# Designing a minibinder for bacterial S-adenosylhomocysteine hydrolase

Target sequence: MKNSKTLTTRVTERIARKRAKVLIREDFTDLGGYDQVGRILQALVRDGKLIKIGYGLYAKTRISTLNGSTVPAAPLPTLAKEALKRLGVSITPTRAEIDYQQGRSTQVPTGRLIGIQKRFNRKISFKEATINYELNTRQVPY

Starting binder: QEKILKEVAEIFLIFYYIYPGGSPELRKDMENLYNKAEKAPESQRKKILKLMRKIYKEIKKLQQ

Modelled complex:
Amino acid sequence: MKNSKTLTTRVTERIARKRAKVLIREDFTDLGGYDQVGRILQALVRDGKLIKIGYGLYAKTRISTLNGSTVPAAPLPTLAKEALKRLGVSITPTRAEIDYQQGRSTQVPTGRLIGIQKRFNRKISFKEATINYELNTRQVPY
Amino acid sequence: QEKILKEVAEIFLIFYYIYPGGSPELRKDMENLYNKAEKAPESQRKKILKLMRKIYKEIKKLQQ
């Protein structure tokens, strides 16, 4: 069947059909050229339809039911964990999370520190929030 | 129960990412409340949600 839709339409429809909140460049390799898809994704960021959270990493936005404003689809730590899983990086508990869960600490762990099972150095951030990683090669993944 | 976490996240997202001019300390406190709610049992989540609603209401007054 011949498809007469533009690349922009194909990318937008792909995004709308995915249940995932995070979009990676690999989600679009079958649709068009890397640079063309990249320009479309950046236009969607300018339009407020996406946010960029890292190199080749984007997340959906949504309209808040509380005040009608456009917000990220989820908090950055949630988006980062989804991105890491999509990139093949297993997530582990951090030492702070284990200590808190086991009652050895009363300090609530930051969501900005994510335990990972293998080295990963792509920066994930949005506005002033940055995700840091704790390498835990011996921990069982979530 | 998941509805409670969804509203907690919504308040946090609005407050942290939409409101300009909130103090760094207040943004940190709201993030800590979200982190606590995420890891808490349902009864504690309800208490955290009530607190976050109160803070959100107070900050809205400052915006008029």
């Amino acid at each position: 069947m011949k498809n007469s839709k533009t690349l922009t339409t194909r990318v937008t429809e792909r995004i709308a059909r995915k249940r995932a909140k995070v979009l990676i460049r690999e989600d679009f390799t079958d649709l068009g050229g890397y640079d063309q898809v990249g320009r479309i994704l950046q236009a969607l960021v300018r339009d407020g339809k996406l946010i960029k959270i890292g190199y080749g990493l984007y997340a959906k936005t949504r309209i808040s039911t509380l005040n009608g404003s456009t917000v990220p689809a989820a908090p950055l730590p949630t988006l980062a964990k989804e991105a890491l899983k999509r990139l093949g990086v297993s997530i582990t508990p951090t030492r702070a999370e284990i200590d808190y869960q086991q009652g050895r600490s009363t300090q609530v762990p930051t969501g900005r520190l994510i335990g990972i099972q293998k080295r990963f150095n792509r920066k994930i951030s949005f506005k002033e929030a940055t995700i840091n990683y704790e390498l835990n090669t011996r921990q069982v993944p979530y | 129960q998941e509805k409670i976490l969804k509203e907690v996240a919504e308040i946090f997202l609005i407050f942290y990412y939409i409101y300009p001019g909130g103090s760094p300390e207040l943004r940190k406190d709201m993030e800590n409340l979200y982190n606590k709610a995420e890891k808490a049992p349902e009864s504690q989540r309800k208490k955290i949600l009530k607190l976050m609603r109160k803070i959100y209401k107070e900050i809205k007054k400052l915006q008029q």

All structures and binding outcomes here are computed predictions, not laboratory measurements.

## Round 1

What do the binder mutations A9->L and E31->N do to the starting design?

Prediction: The mutant ranks far worse. Originally, A9 in helix 1 touches target P75, and E31 in helix 2 forms a salt bridge with target R112. The mutant cannot be placed reliably on the target. Losing the charge pair may matter, but neither mutation is tested alone.

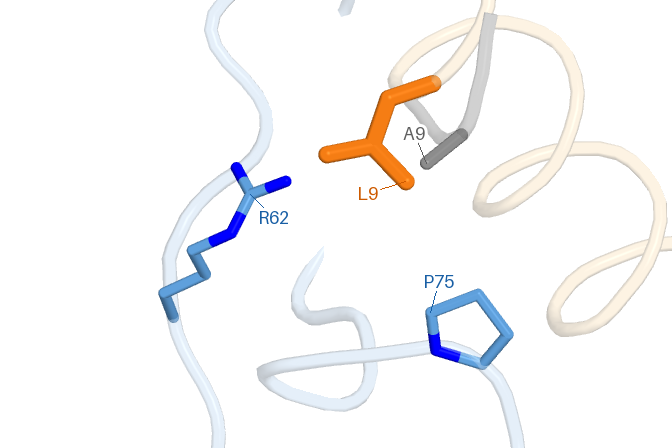
A9->L near target R62 and P75, with the old side chain gray, the new one orange and target residues blue. Here and below, any dashes link polar atoms that lie close in one sampled model; some don't hold up in repeat predictions, and the text doesn't count them.

## Round 2

How does A9->E alone compare with the starting design?

Prediction: Predicted affinity increases. Glutamate keeps alanine's contact with target P75. Binder Y17 gains backbone-mediated hydrogen bonds with target L76 and K127, while binder Y16 loses its bond to target R112, so the benefit may be indirect. This design becomes the template, the best so far and the base for further mutations.

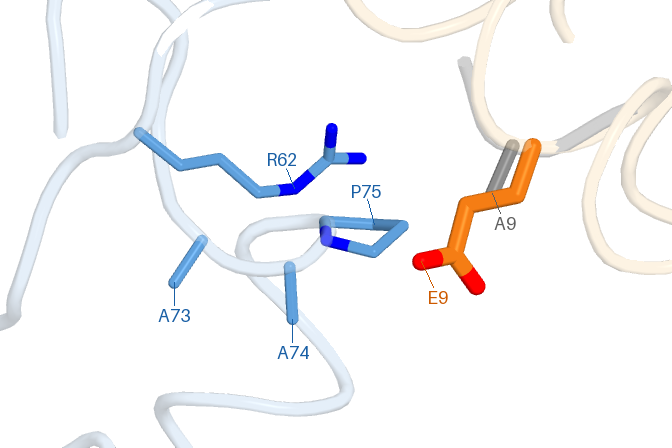
A9->E beside target R62, A73, A74 and P75.

## Round 3

Does K39->L, in helix 2, change the ranking?

Prediction: It ranks about the same, and the template keeps lysine. Leucine gives up the salt bridge to target E97 but still rests against target Y100 and P109, suggesting that this charge pair adds little.

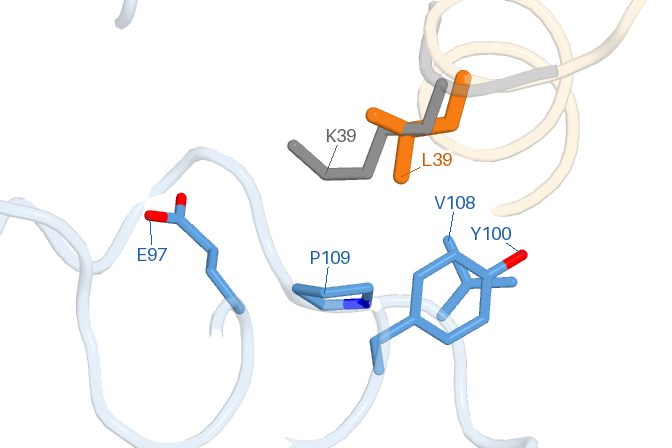
K39->L among target E97, Y100, V108 and P109.

## Round 4

What happens with E9->Q, F12->W, K39->M and Y56->R together?

Prediction: The set is expected to hurt and is dropped. Binder positions 9 and 12 still meet target P75. Methionine trades the salt bridge with target E97 for packing that extends to Q101, and arginine lies against target L66, which tyrosine only grazed. These contacts reveal no single cause.

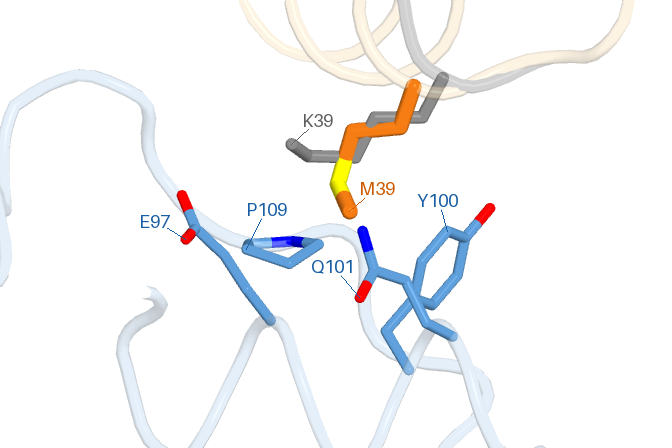
K39->M with target E97, Y100, Q101 and P109.

## Round 5

How does the binder fare with E10->D, I14->V, K36->Q and L62->K?

Prediction: It ranks higher, and all four mutations enter the template. Aspartate keeps the salt bridge to target R62 and adds hydrogen bonds to the target's T65 side chain and L66 backbone. The shorter acid may fit this loop more neatly, though its effect is not isolated. Valine stays against target L66 and N67 but leaves S64. Position 36 still meets target V108, and binder position 62 has no lasting contact before or after.

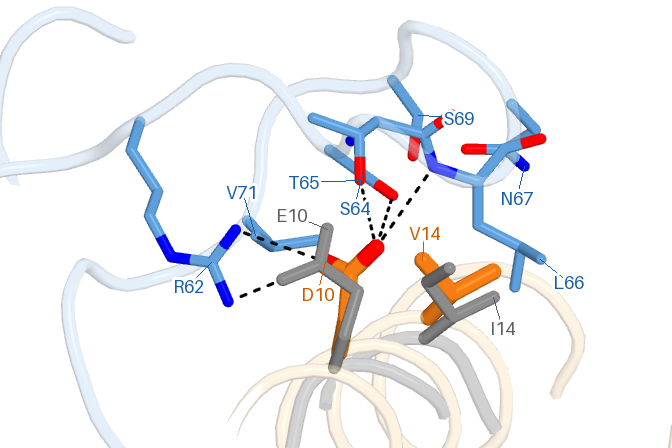
E10->D and I14->V along target R62, S64, T65, L66 and N67.

## Round 6

What is the effect of L13->F with Y19->F?

Prediction: Predicted affinity decreases sharply, so the template stands. Binder L13 nestles among target V71, A74 and P75, and phenylalanine also reaches R62 and P72. Meanwhile, binder D10 loses hydrogen bonds to target S64 and L66, and binder F12 leaves target P75. The bulkier ring may displace the helix, although position 19 could contribute despite lacking a steady target contact.

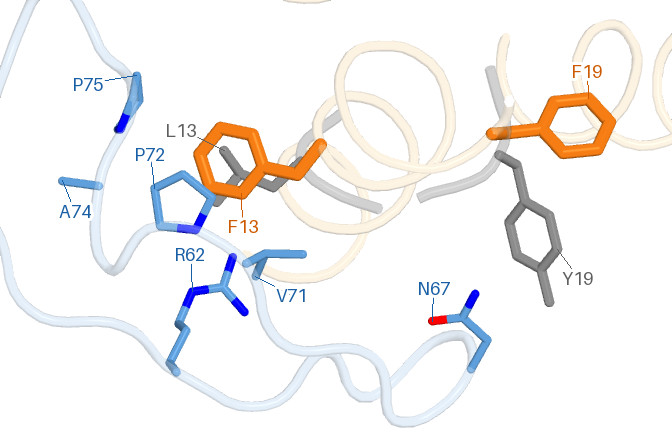
L13->F and Y19->F with target R62, N67, V71, P72, A74 and P75.

## Round 7

Where does a design with E9->D and F12->W rank?

Prediction: It ranks lower and is set aside. In the current template, binder E9 forms a salt bridge with target R62. Aspartate lacks it, perhaps for want of reach, and binder D10 loses some hydrogen bonding. Both mutated positions still touch target P75, and the larger tryptophan may share the blame.

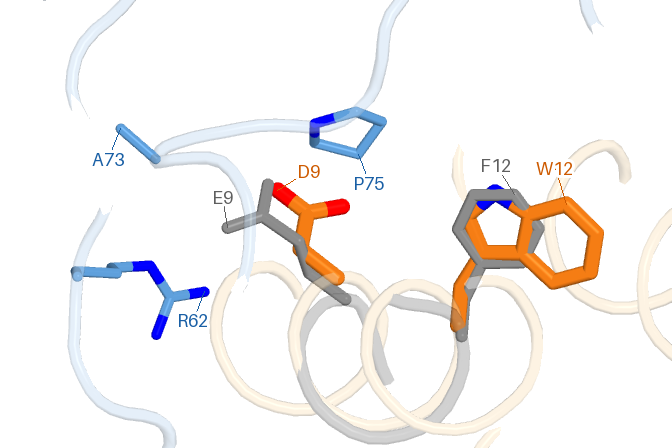
E9->D and F12->W near target R62, A73 and P75.

## Round 8

What follows from E9->W, L13->I, N35->W and Q36->L?

Prediction: Together they are expected to reduce affinity greatly, and none is kept. Binder position 9 loses its salt bridge to target R62, and position 13 shifts from target A74 and P75 toward P72. Binder W35 lies against target P77, T110 and G111, whereas asparagine only skimmed the surface, and position 36 stays on target V108. The added nonpolar contact apparently cannot offset the losses.

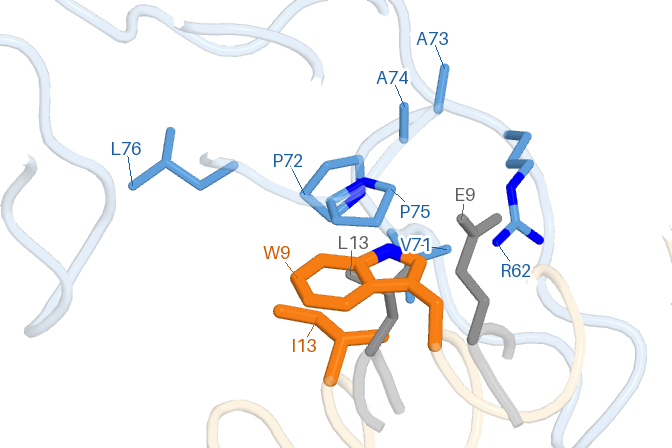
L13->I and E9->W with target R62, V71, P72, A74 and P75.

## Round 9

How do D10->S, I18->M, Y19->F and Y56->M affect the design?

Prediction: It ranks much lower than the template, which is retained. Serine offers only a hydrogen bond to target R62, replacing aspartate's salt bridge and its network with target S64, T65 and L66. That is a plausible cause, but binder position 18 also loses target V71, and position 56 loses target L66. Binder position 19 remains unengaged.

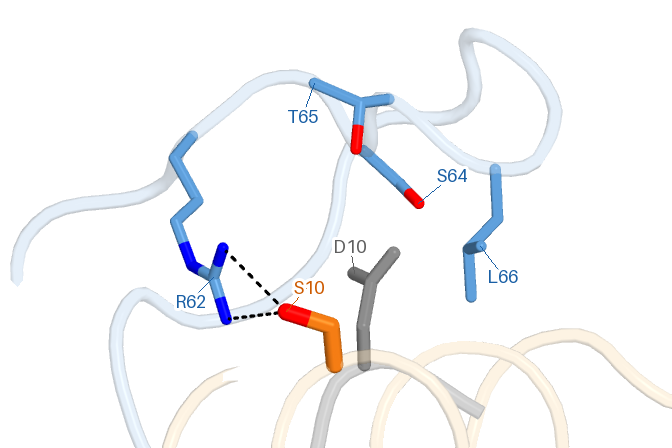
D10->S beside target R62, S64, T65 and L66.

## Round 10

What do R27->K and K39->V, both in helix 2, bring?

Prediction: The pair is expected to enhance affinity and joins the template. Lysine preserves arginine's salt bridge with target E128. Valine keeps contact with target Y100 and exchanges P109 for V108, while binder Y16 settles against target E128. A compact nonpolar side chain may suit the patch around Y100, but either mutation could supply the gain.

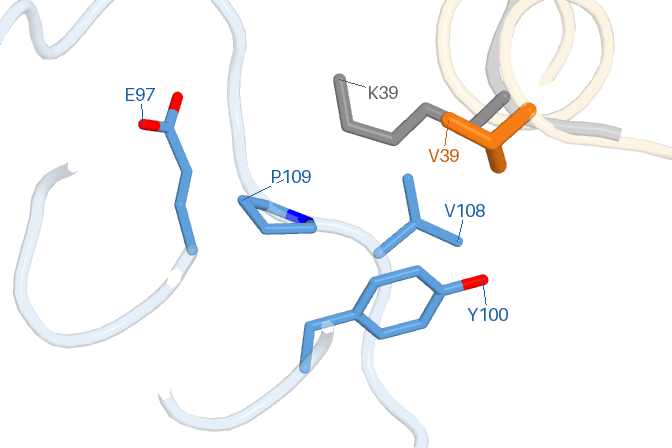
K39->V among target E97, Y100, V108 and P109.

## Round 11

What does Y16->V do in helix 1?

Prediction: The mutant ranks worse, so tyrosine stays. Binder Y16 hydrogen-bonds to target R112 and leans on E128 and A129, whereas valine makes no lasting contact. Binder D10 also loses bonds to target S64 and L66. Tyrosine's reach and hydroxyl probably both matter.

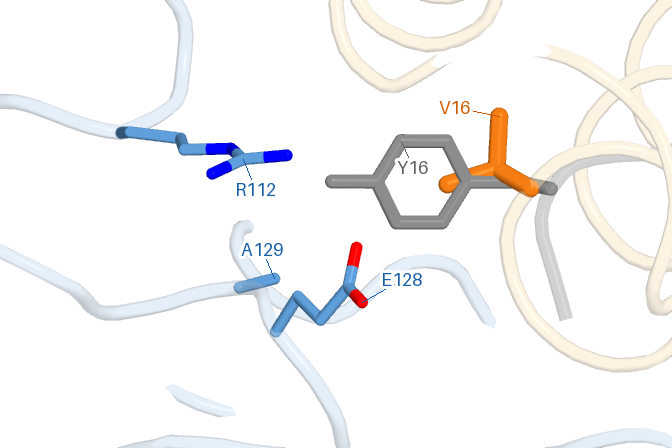
Y16->V near target R112, E128 and A129.

## Round 12

How does the binder respond to K3->P and I18->A?

Prediction: Predicted affinity is essentially unchanged, and neither mutation is adopted. Binder position 3 has no steady contact either way. Alanine only brushes target S69 and V71, where isoleucine sat closely, suggesting that this packing is dispensable.

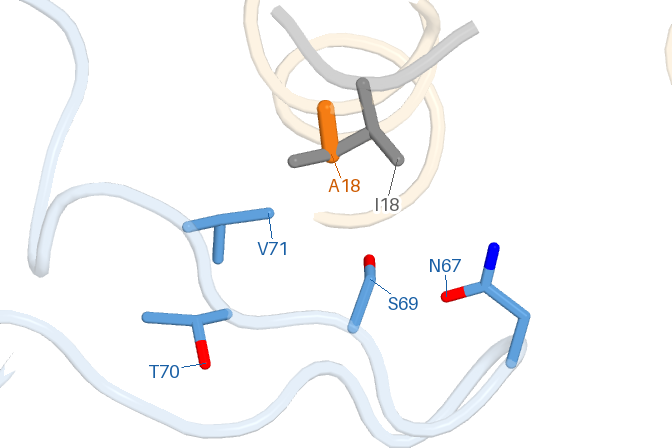
I18->A with target N67, S69, T70 and V71.

## Round 13

What comes of combining E9->P and Y16->I?

Prediction: The combination is expected to hurt badly and is discarded. Proline loses the salt bridge to target R62 and the contact with P75, and it may distort helix 1. Isoleucine keeps none of tyrosine's contacts, and binder K27 loses its salt bridge with target E128. Both mutations may contribute.

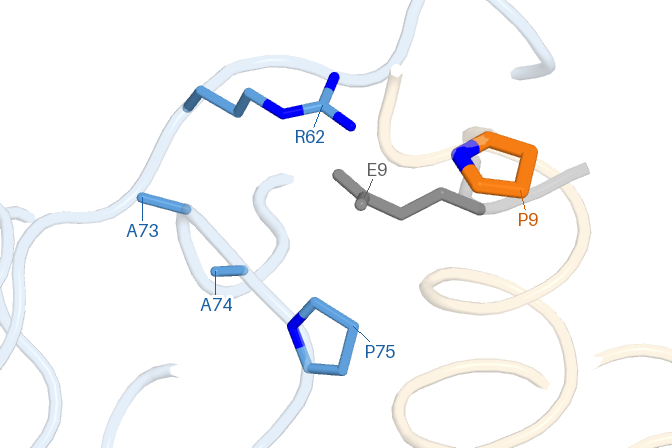
E9->P beside target R62, A73, A74 and P75.

## Round 14

Where do E9->A, L13->I, Y17->L and Y56->F leave the design?

Prediction: It ranks far worse, leaving the template in place. Binder positions 13, 17 and 56 retain their target partners, but alanine cannot pair with target R62, and binder D10 loses hydrogen bonds to the backbone of target T65 and L66. These polar losses may explain the drop, though retained contacts could also fit less well.

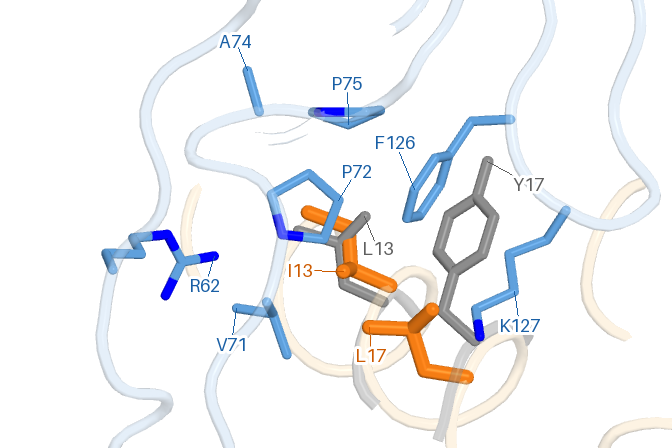
L13->I and Y17->L with target V71, P72, A74, P75, F126 and K127.

## Round 15

What is the effect of Y17->V alone?

Prediction: Predicted affinity decreases, and the template keeps tyrosine. Its ring spans target P72, F126 and K127, while valine reaches only V71 and P72. A large aromatic side chain seems better suited to bridging these two stretches of the target.

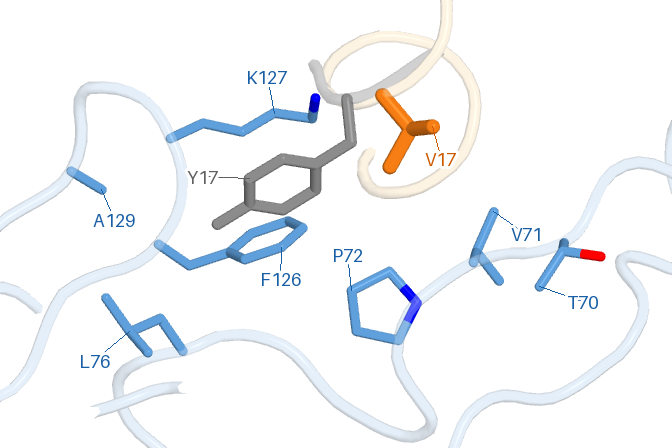
Y17->V among target V71, P72, F126 and K127.

## Round 16

How does V14->Y compare with the template?

Prediction: It ranks lower and is not kept. Tyrosine touches target L66 and N67 just as valine does, but binder D10, a helical turn away, loses hydrogen bonds to target S64 and L66. The extra bulk may push this loop away from the aspartate.

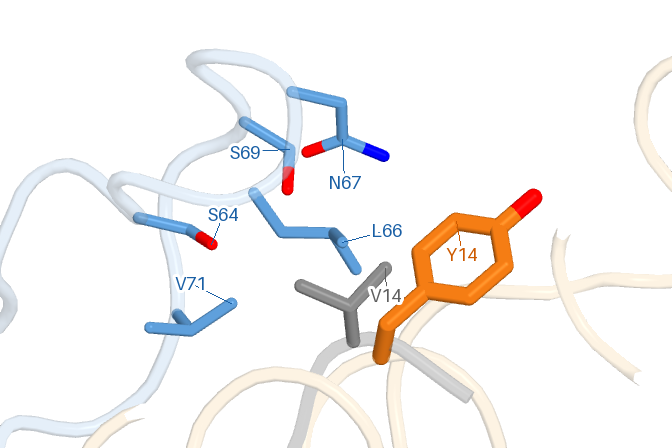
V14->Y along target S64, L66, N67, S69 and V71.

## What this target wants from a binder

The best design comes from round 10 and ranks far better than the start. It carries A9->E, E10->D, I14->V, R27->K, K36->Q, K39->V and L62->K.

Final binder: QEKILKEVEDIFLVFYYIYPGGSPELKKDMENLYNQAEVAPESQRKKILKLMRKIYKEIKKKQQ

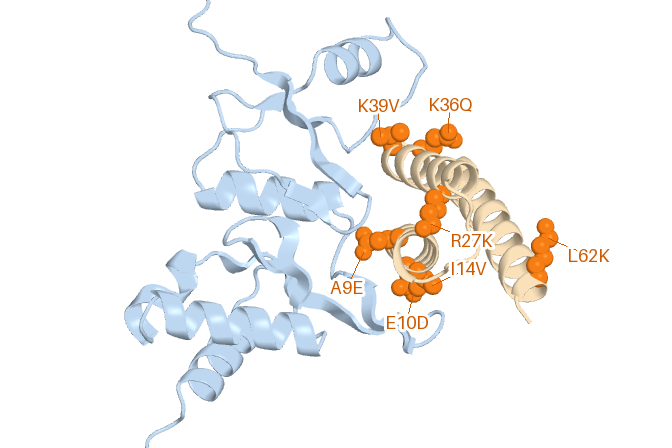
The final complex, with the target pale blue, the binder pale orange and side chains that differ from the start as orange spheres.

The predictions favor an interface carried mainly by binder helix 1. Glutamate at 9 and aspartate at 10 pair with target R62, and the aspartate also hydrogen-bonds to the target's S64–L66 segment. Modest aliphatic side chains appear to fit alongside: leucine at 13 against target V71, A74 and P75, and valine at 14 against target L66 and N67. Tyrosine is favored over valine at both 16 and 17, where it reaches target R112 and F126 respectively.

On helix 2, the favored design places a positive charge at 27 opposite target E128, an acid at 31 opposite target R112, and a small nonpolar residue at 39 against target Y100 and V108. Charge at binder position 39 and bulk at 18 seem optional.

The predictions argue against shrinking either of those tyrosines or placing a large ring at binder position 14. Less certainly, because these mutations came in groups, they also disfavor replacing the binder's E9 or L13, putting tryptophan at 12, and removing the acid at 10 or 31.